Substitutions in a minibinder against a cupin domain-containing protein

The target was a cupin domain-containing protein from Chloroflexota.

Target sequence: MKISTIPSALLETHESQGQGYQRLINSPPWRVALMNYTPDLLPDQITEFQRHDETDEVFVLLQGHCILFLGEGGDEVTRIFAQNMLPFTLYNIKKSVWHSHTFSRDAKVLIVENADTSPANSPRLQLSLEQKKEIAGLARRLWRVYG

Starting binder sequence: MTVAELKRELYALQYAMMRAFQAHANSDDPDDDESFEKFEKKAEKLQKYLRKELRKAEREQQQ

Here is the predicted structure of the unmutated complex.
């Protein structure tokens, strides 16, 4: 495999090979990450939503499949929506929106958000048993299109 | 059908399925369930058929 010879001061290049979320480009005020498959986000393993109170979060599907789950509400989630991502489409999860996601084993997703995003500005909310069942059902139904 | 024709039909069908499944998943109108189930059953049957025909056509093209 040939590695670029362009100086990194001129061109910064990254690829992700691992699992999960990887911060790759940090250029305040923004950050670019790649998100890969992780088993703790399988549809039946999702137990919580998170929100980011100080940033929108842009998602772009580069490979595989990904479903975004969005929770309407404030102190509790009152309704769940699901979005099966299309390629070449920008999905911007708005500031303070409860969300989670699930990934196919081969998924690669580009993420853009504020560089200062951290647990300190990113509350979590535990899902009820009924909500967990709803998420698993949504994923099963949406991904039937792939056969 | 040719390989190219089968691929175009499968792409069109999958795109239609993704849109319909997405619309149904977020719908809170229970009247949508019956029409969606009819669409789902027919679409999945056709998808299986077209995939089988594509594999057949690809084998014939390689001979």
């Amino acid at each position: 495999m040939k590695i670029s010879t362009i100086p990194s001061a001129l061109l910064e290049t990254h690829e992700s090979q691992g699992q999960g979320y990887q911060r790759l480009i940090n250029s305040p005020p923004w950050r670019v990450a790649l998100m890969n498959y992780t088993p703790d986000l399988l549809p039946d393993q999702i137990t919580e939503f998170q929100r980011h109170d100080e940033t929108d979060e842009v998602f772009v599907l580069l490979q595989g499949h990904c479903i975004l789950f969005l929770g309407e509400g404030g102190d509790e989630v009152t309704r769940i929506f699901a979005q099966n991502m299309l390629p070449f489409t920008l999905y911007n999860i708005k500031k303070s929106v409860w969300h989670s996601h699930t990934f196919s084993r081969d998924a690669k997703v580009l993420i853009v958000e504020n560089a200062d995003t951290s647990p300190a500005n990113s509350p979590r909310l535990q899902l009820s048993l009924e909500q967990k069942k709803e998420i698993a059902g949504l994923a099963r139904r949406l991904w039937r299109v792939y056969g | 059908m040719t390989v190219a024709e089968l691929k175009r039909e499968l792409y069109a069908l999958q795109y239609a399925m993704m849109r319909a499944f997405q619309a149904h998943a977020n719908s809170d109108d229970p009247d949508d369930d019956e029409s969606f189930e009819k669409f789902e059953k027919k679409a999945e049957k056709l998808q299986k058929y077209l995939r089988k025909e594509l594999r057949k056509a690809e084998r014939e093209q390689q001979q």

Every structure and outcome here reflects a computed view of the interface, and none was measured in a laboratory.

The first variant changed the binder's Gln14 to Ile and Tyr15 to Arg, both in its first helix, and in the prediction it looked like a far better binder than the starting design. Ile14 lay against the target's Tyr146, as glutamine had, while Arg15 reached the target's Leu86, where tyrosine had held no lasting contact. A nonpolar side chain may have suited the Tyr146 ring, but neither substitution could be credited alone. Among other shifts, the binder's Gln47 gained a hydrogen bond to the target backbone at Gly147. This variant became the incumbent, the design to build on and compare against.

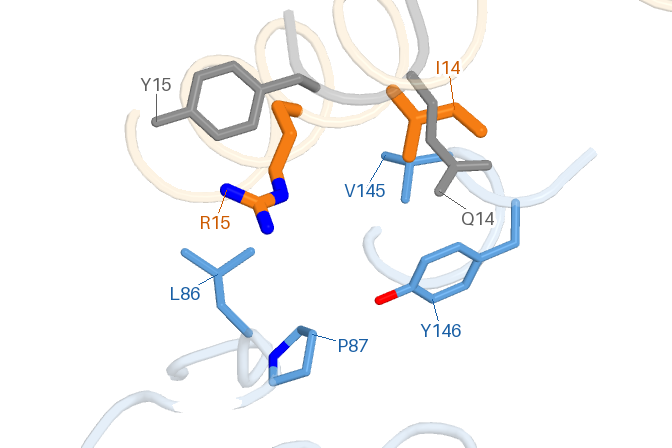
Gln14 to Ile and Tyr15 to Arg, with old side chains in gray, new ones in orange, and target residues Leu86, Pro87, Val145 and Tyr146 in blue. These views use one predicted model apiece and draw its polar contacts as dashes; a bond that most other predictions lack is treated as absent in the text.

With Met17 to Val, also in the first helix, the binder's predicted affinity fell sharply. Methionine had rested on the target's Val145, and with valine the complex could no longer be modelled with confidence. Valine is shorter and less comfortable in a helix, so lost reach or a less stable helix may have been responsible.

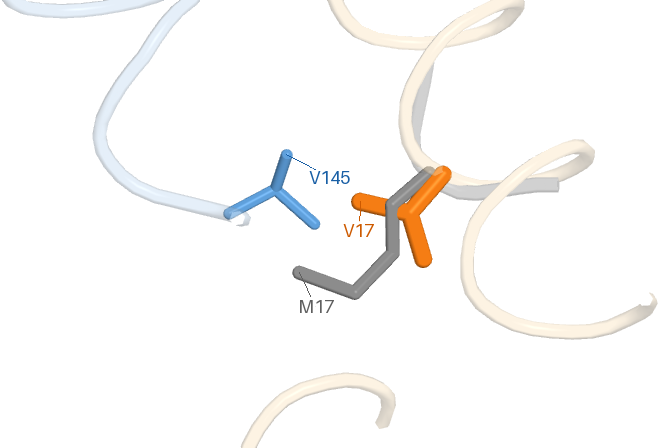
Met17 to Val, beside the target's Val145.

The variant with Gln22 to Asn, further along that helix, behaved in the model as an improved binder. Asparagine kept the hydrogen bond to the backbone of the target's Asn84, gave up the one to its Gln83, and nestled against both residues. The binder's Arg19 and Phe21 also picked up contacts with the target's Leu86 and Leu142, respectively, suggesting that the shorter amide let the helix settle more snugly. Asn22 was carried forward.

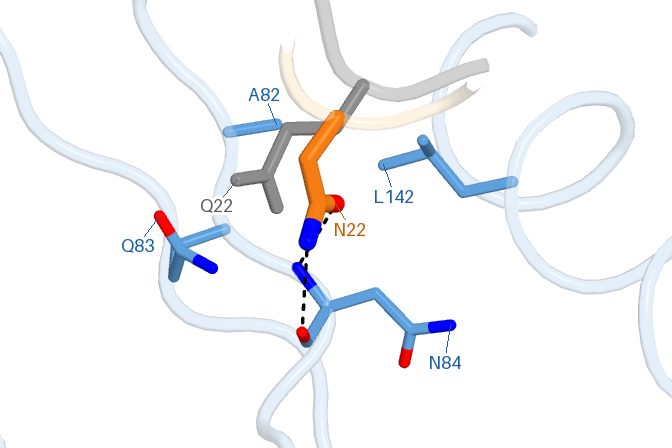
Gln22 to Asn, with the target's Ala82, Gln83, Asn84 and Leu142.

Introduced near the end of the binder's first helix, Asn26 to Ile gave a predicted affinity that was severely compromised. Asparagine had leaned on the target's Phe81 and hydrogen-bonded to the target backbone at Ala82, while its own backbone bonded to the target's Arg79. No reliable placement emerged with isoleucine, plausibly because its side chain cannot form hydrogen bonds.

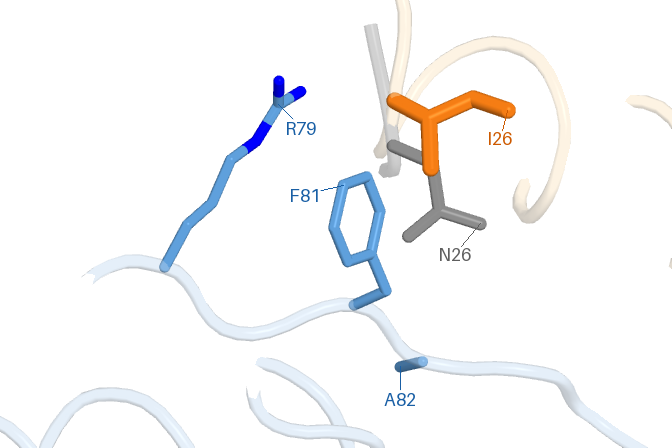
Asn26 to Ile, laid onto the earlier design's pose, with the target's Arg79, Phe81 and Ala82.

The variant combining Ile14 to Leu and Met18 to Leu looked, as modelled, like a worse binder than the incumbent. Leu14 touched the target's Val145 as well as Tyr146, and Leu18 kept methionine's target partners, Asn84, Leu86, Val145 and Tyr146. The binder's Arg15 gained a hydrogen bond to the target backbone at Pro87, while its Gln47 lost the one at Gly147. These mixed changes did not clearly explain the decline, and neither leucine was kept.

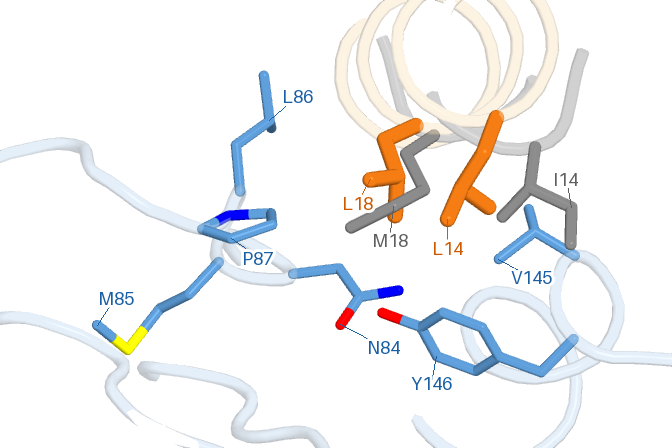
Ile14 to Leu and Met18 to Leu, with target residues including Asn84, Leu86, Val145 and Tyr146.

With Arg51 to Leu, in the binder's second helix, the computed affinity dropped steeply. Arginine had donated a hydrogen bond to the backbone of the target's Tyr146, whereas leucine found no consistent partner. The bond from the binder's Gln47 to the target's Gly147 went too. The end of a helix exposes backbone carbonyls, which probably explained why a long, positively charged donor suited this part of the target.

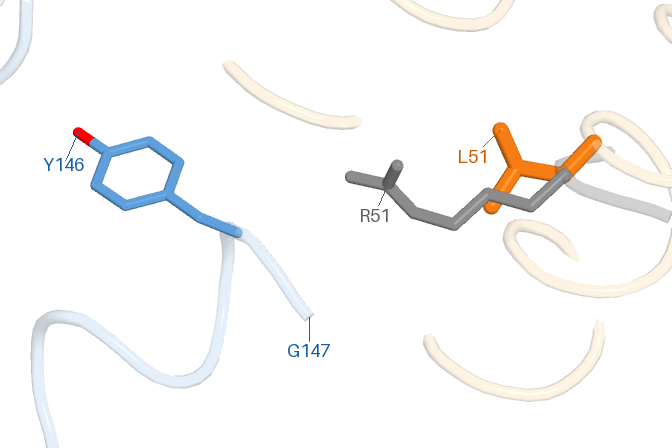
Arg51 to Leu, with the target's Tyr146 and Gly147.

A variant with Glu40 to Gly and Gln47 to Leu, both in the second helix, was predicted to behave as a badly compromised binder. Glu40 had formed a salt bridge with the target's Arg144, and Gln47 had hydrogen-bonded to the target backbone at Val145 and Gly147. Neither replacement could do that chemistry, and the binder's position became uncertain. Glycine may also have loosened the helix, though the two substitutions could not be separated.

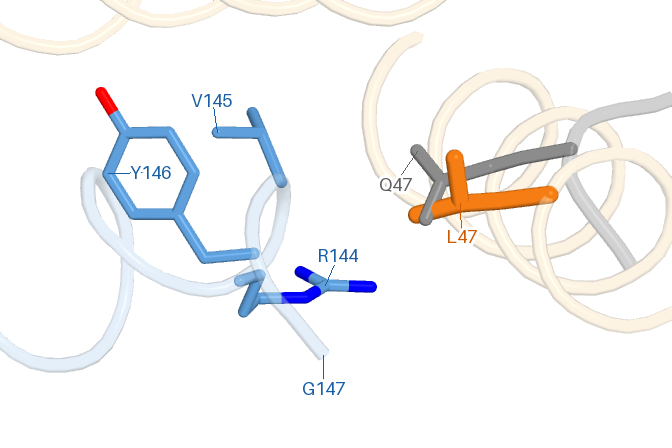
Gln47 to Leu, with the target's Arg144, Val145, Tyr146 and Gly147.

Introduced together, Glu40 to Gly and Arg51 to Tyr gave a much weaker predicted affinity. This pair removed the side chains that had engaged the target's Arg144 and the backbone of its Tyr146, and again no dependable complex emerged. Since Glu40 to Gly was never tried alone, its share of the damage remained unknown.

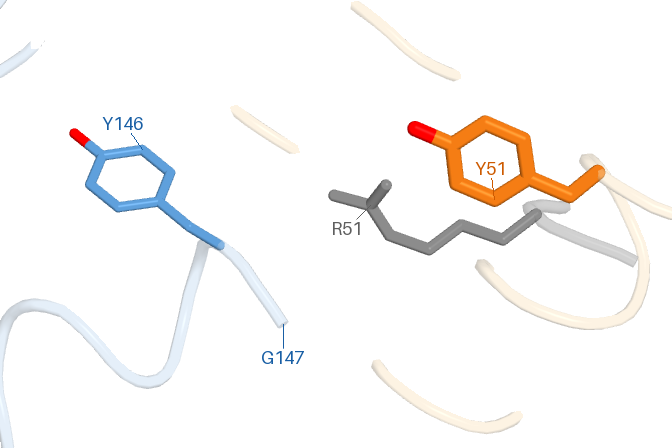
Arg51 to Tyr, with the target's Tyr146 and Gly147.

Back in the first helix, the variant with Met18 to Ile and Ala25 to Val behaved as an improved binder in the prediction. Ile18 met the same target residues as methionine had. Alanine had only grazed the target's Leu138 and Leu142, whereas Val25 sat against both and against its Arg141, and the binder's Arg15 regained contact with the target's Leu86. Filling a largely nonpolar gap at position 25 was an appealing explanation, but Ile18 could also have contributed. Both substitutions entered the incumbent.

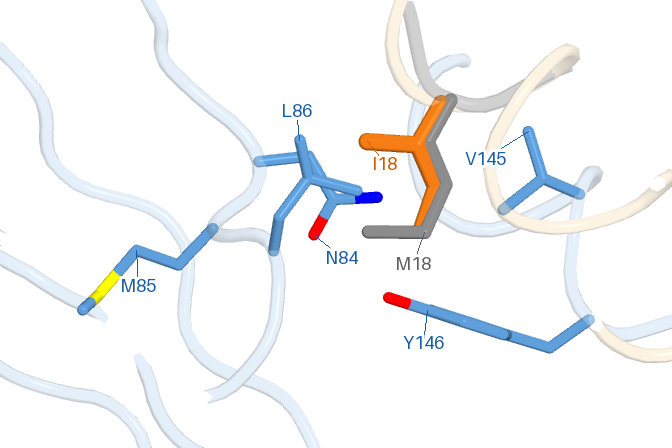
Met18 to Ile, with the target's Asn84, Met85, Leu86, Val145 and Tyr146.

With Met17 to Arg and Gln47 to Ser, the binder's expected affinity fell a long way. Arg17 still touched the target's Val145, but Ser47 was apparently too short to make glutamine's hydrogen bonds to the target backbone. The losses spread further, as the binder's Glu40 lost its salt bridge, its Arg51 lost its hydrogen bond, and its Val25 parted from the target's Arg141.

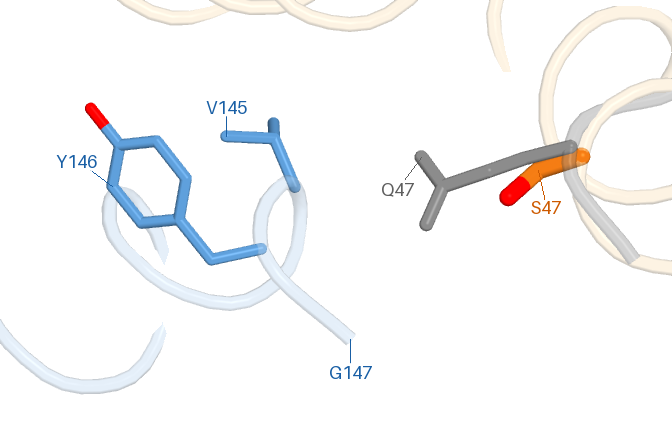
Gln47 to Ser, with the target's Val145, Tyr146 and Gly147.

Introduced alone, Met17 to Arg gave a modelled affinity that was compromised, though less severely. Contact with the target's Val145 survived, but the salt bridge from the binder's Glu40 to the target's Arg144 disappeared again, as did the bond from the binder's Gln47 to the target's Gly147. A new positive charge near Arg144 may have been unwelcome. The comparison also suggested that Ser47 had added damage of its own in the previous variant. Met17 stayed.

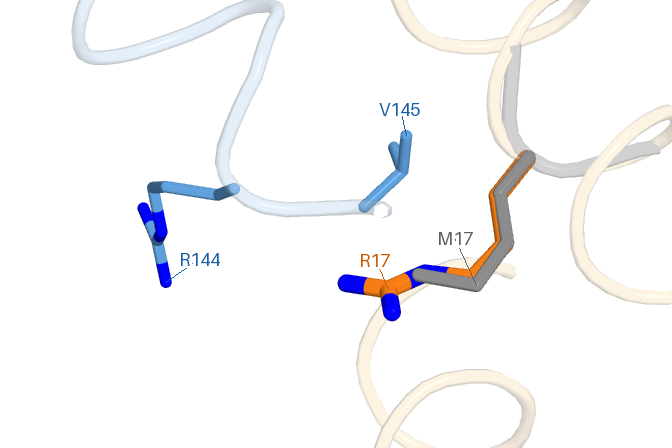
Met17 to Arg, with the target's Arg144 and Val145.

The Asn22 to Tyr variant looked like a far worse binder than the incumbent in the prediction. Asparagine had fitted against the target's Gln83 and Asn84 and bonded to the latter's backbone, whereas tyrosine left no trustworthy arrangement to inspect. Given that asparagine had also beaten glutamine, this site seemed to favor a compact polar group and to have little room for a ring.

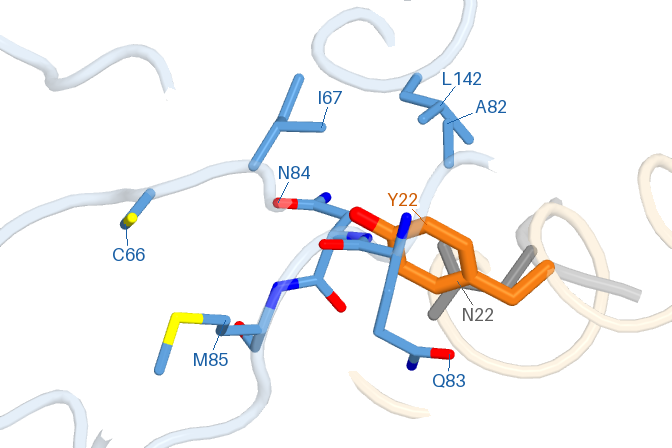
Asn22 to Tyr, laid onto the earlier design's pose, with target residues including Ala82, Gln83, Asn84 and Leu142.

With Asn26 to Tyr, the binder's predicted affinity fell heavily. Asparagine had engaged the target's strand at Arg79, Phe81 and Ala82, and the tyrosine variant could not be placed with any certainty. An aromatic neighbor for Phe81 might sound attractive, but tyrosine, like isoleucine, probably could not reproduce the small amide's hydrogen bond to the backbone.

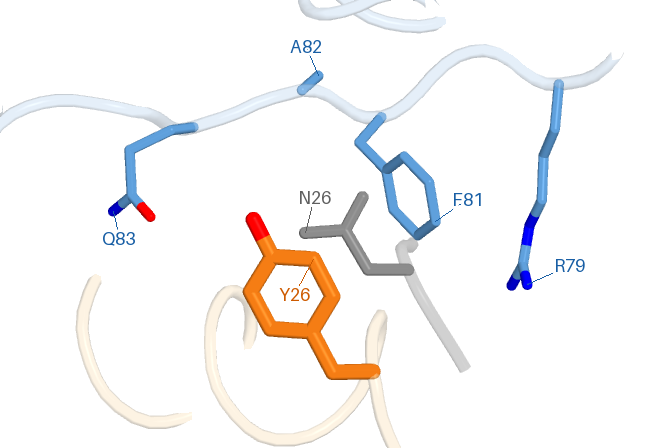
Asn26 to Tyr, with the target's Arg79, Phe81, Ala82 and Gln83.

The Arg51 to Asp variant behaved in the model as a compromised binder. Aspartate, short and negative, could not donate arginine's hydrogen bond to the target's Tyr146 and made no persistent contact. The binder's Val25 and Gln47 also let go of the target's Arg141 and Gly147, respectively. This supported the value of a long donor here, although the contacts did not explain why aspartate cost less than leucine had.

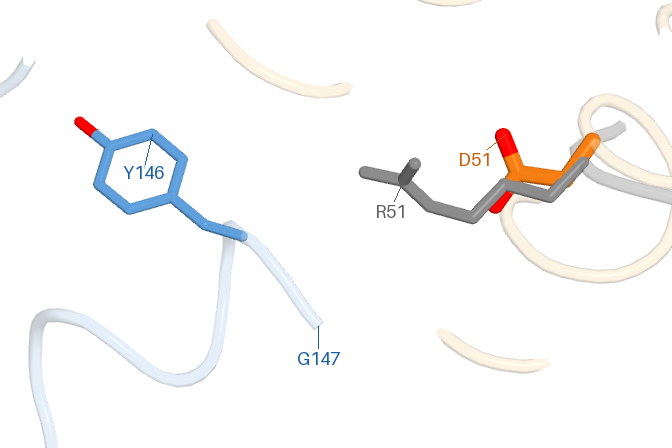
Arg51 to Asp, with the target's Tyr146 and Gly147.

Introduced into the first helix, Phe21 to Gln and Val25 to Ile gave a greatly reduced computed affinity. Gln21 kept phenylalanine's contacts with the target's Leu142 and Val145, and even added a hydrogen bond to the target backbone at Arg141. Ile25 kept valine's partners, while the binder's Gln47 lost its bond to the target's Gly147. So little change hardly accounted for so large a drop. An amide may have been a poor replacement for a ring on this nonpolar surface, or isoleucine may have crowded it.

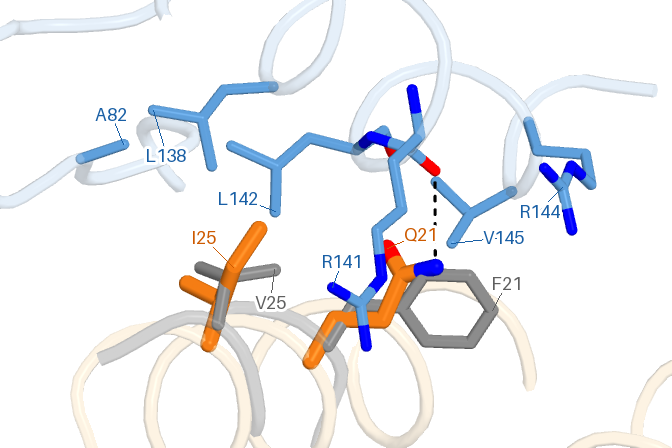
Phe21 to Gln and Val25 to Ile, with target residues including Leu138, Arg141, Leu142 and Val145.

The Asp28 to Glu variant, altered in the loop between the binder's helices, looked neither better nor worse than the incumbent in predicted binding. Glutamate preserved the salt bridge to the target's Arg79 and also lay along that residue. Charge seemed to matter more than length here, and the incumbent kept Asp28.

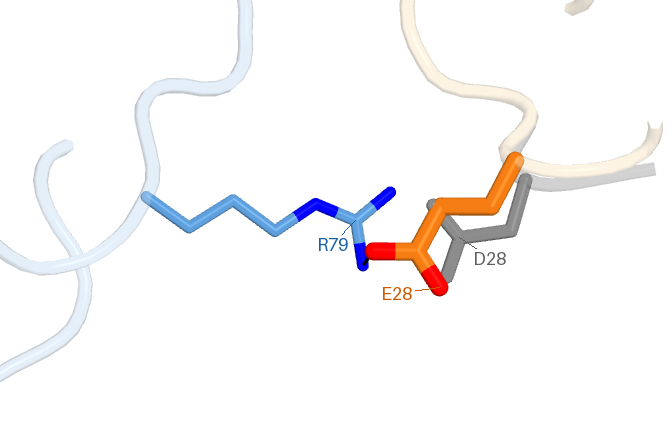
Asp28 to Glu, beside the target's Arg79.

With Met17 to Trp and Asn26 to Trp, the binder's modelled affinity fell markedly. Trp17 still met the target's Val145 and Trp26 its Phe81, but the hydrogen bonds to the target's Arg79 and Ala82 were gone. The binder's Asn22 shifted its hydrogen bond from the target's Asn84 to Gln83, and the binder's Phe21 left the target's Val145. The bulky rings may have displaced the helix, though neither could be blamed alone.

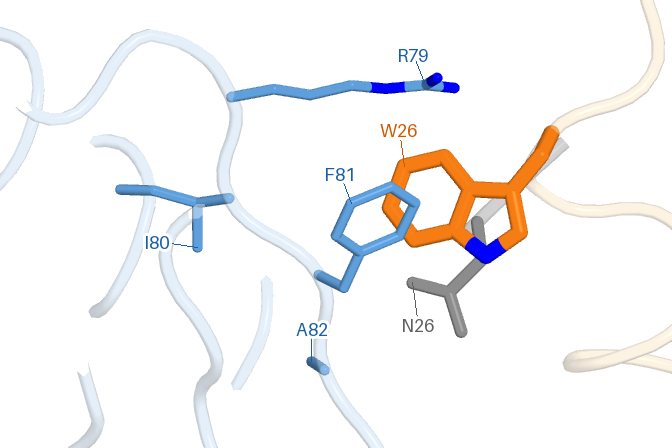
Asn26 to Trp, with the target's Arg79, Ile80, Phe81 and Ala82.

The best design overall therefore carried Gln14 to Ile, Tyr15 to Arg, Met18 to Ile, Gln22 to Asn and Ala25 to Val. It was predicted to bind far better than the starting design, and its interface was modelled with confidence.

Final binder sequence: MTVAELKRELYALIRAMIRAFNAHVNSDDPDDDESFEKFEKKAEKLQKYLRKELRKAEREQQQ

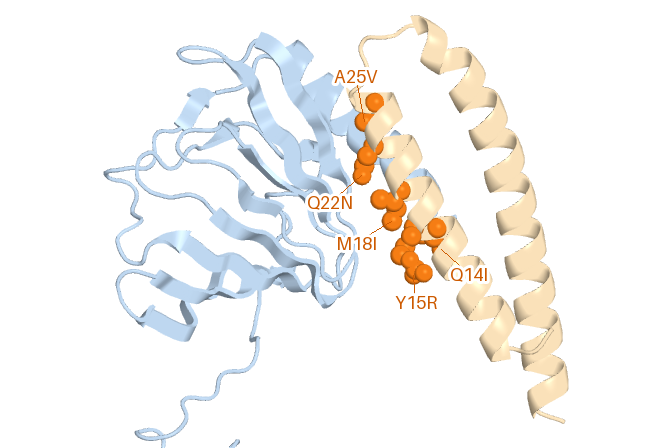
The whole final complex, with the target in pale blue, the binder in pale orange, and the side chains that differ from the start as orange spheres.

So what did this target want from a binder? The predictions favored a nonpolar face on the first helix, with the binder's Ile14, Met17, Ile18, Phe21 and Val25 covering the target's Leu86, Leu138, Leu142, Val145 and Tyr146, and the binder's Arg15 and Arg19 also resting on that Leu86. Several of these were changed only in pairs, so the evidence spoke more for the set than for each member. Along the target's strand, the predictions favored small amides at binder positions 22 and 26, able to hydrogen-bond to the target backbone at Asn84 and Ala82.

Around that core, they favored long hydrogen-bond donors, the binder's Gln47 and Arg51, facing the backbone at the end of the target's last helix. They also favored designs that kept acids opposite the target's arginines, with either aspartate or glutamate at binder position 28 for Arg79, and glutamate at position 40 for Arg144, although that salt bridge was never tested by changing position 40 alone. The predictions argued against rings at binder positions 22 and 26, isoleucine at 26, valine or arginine at 17, and short or nonpolar side chains at 47 and 51.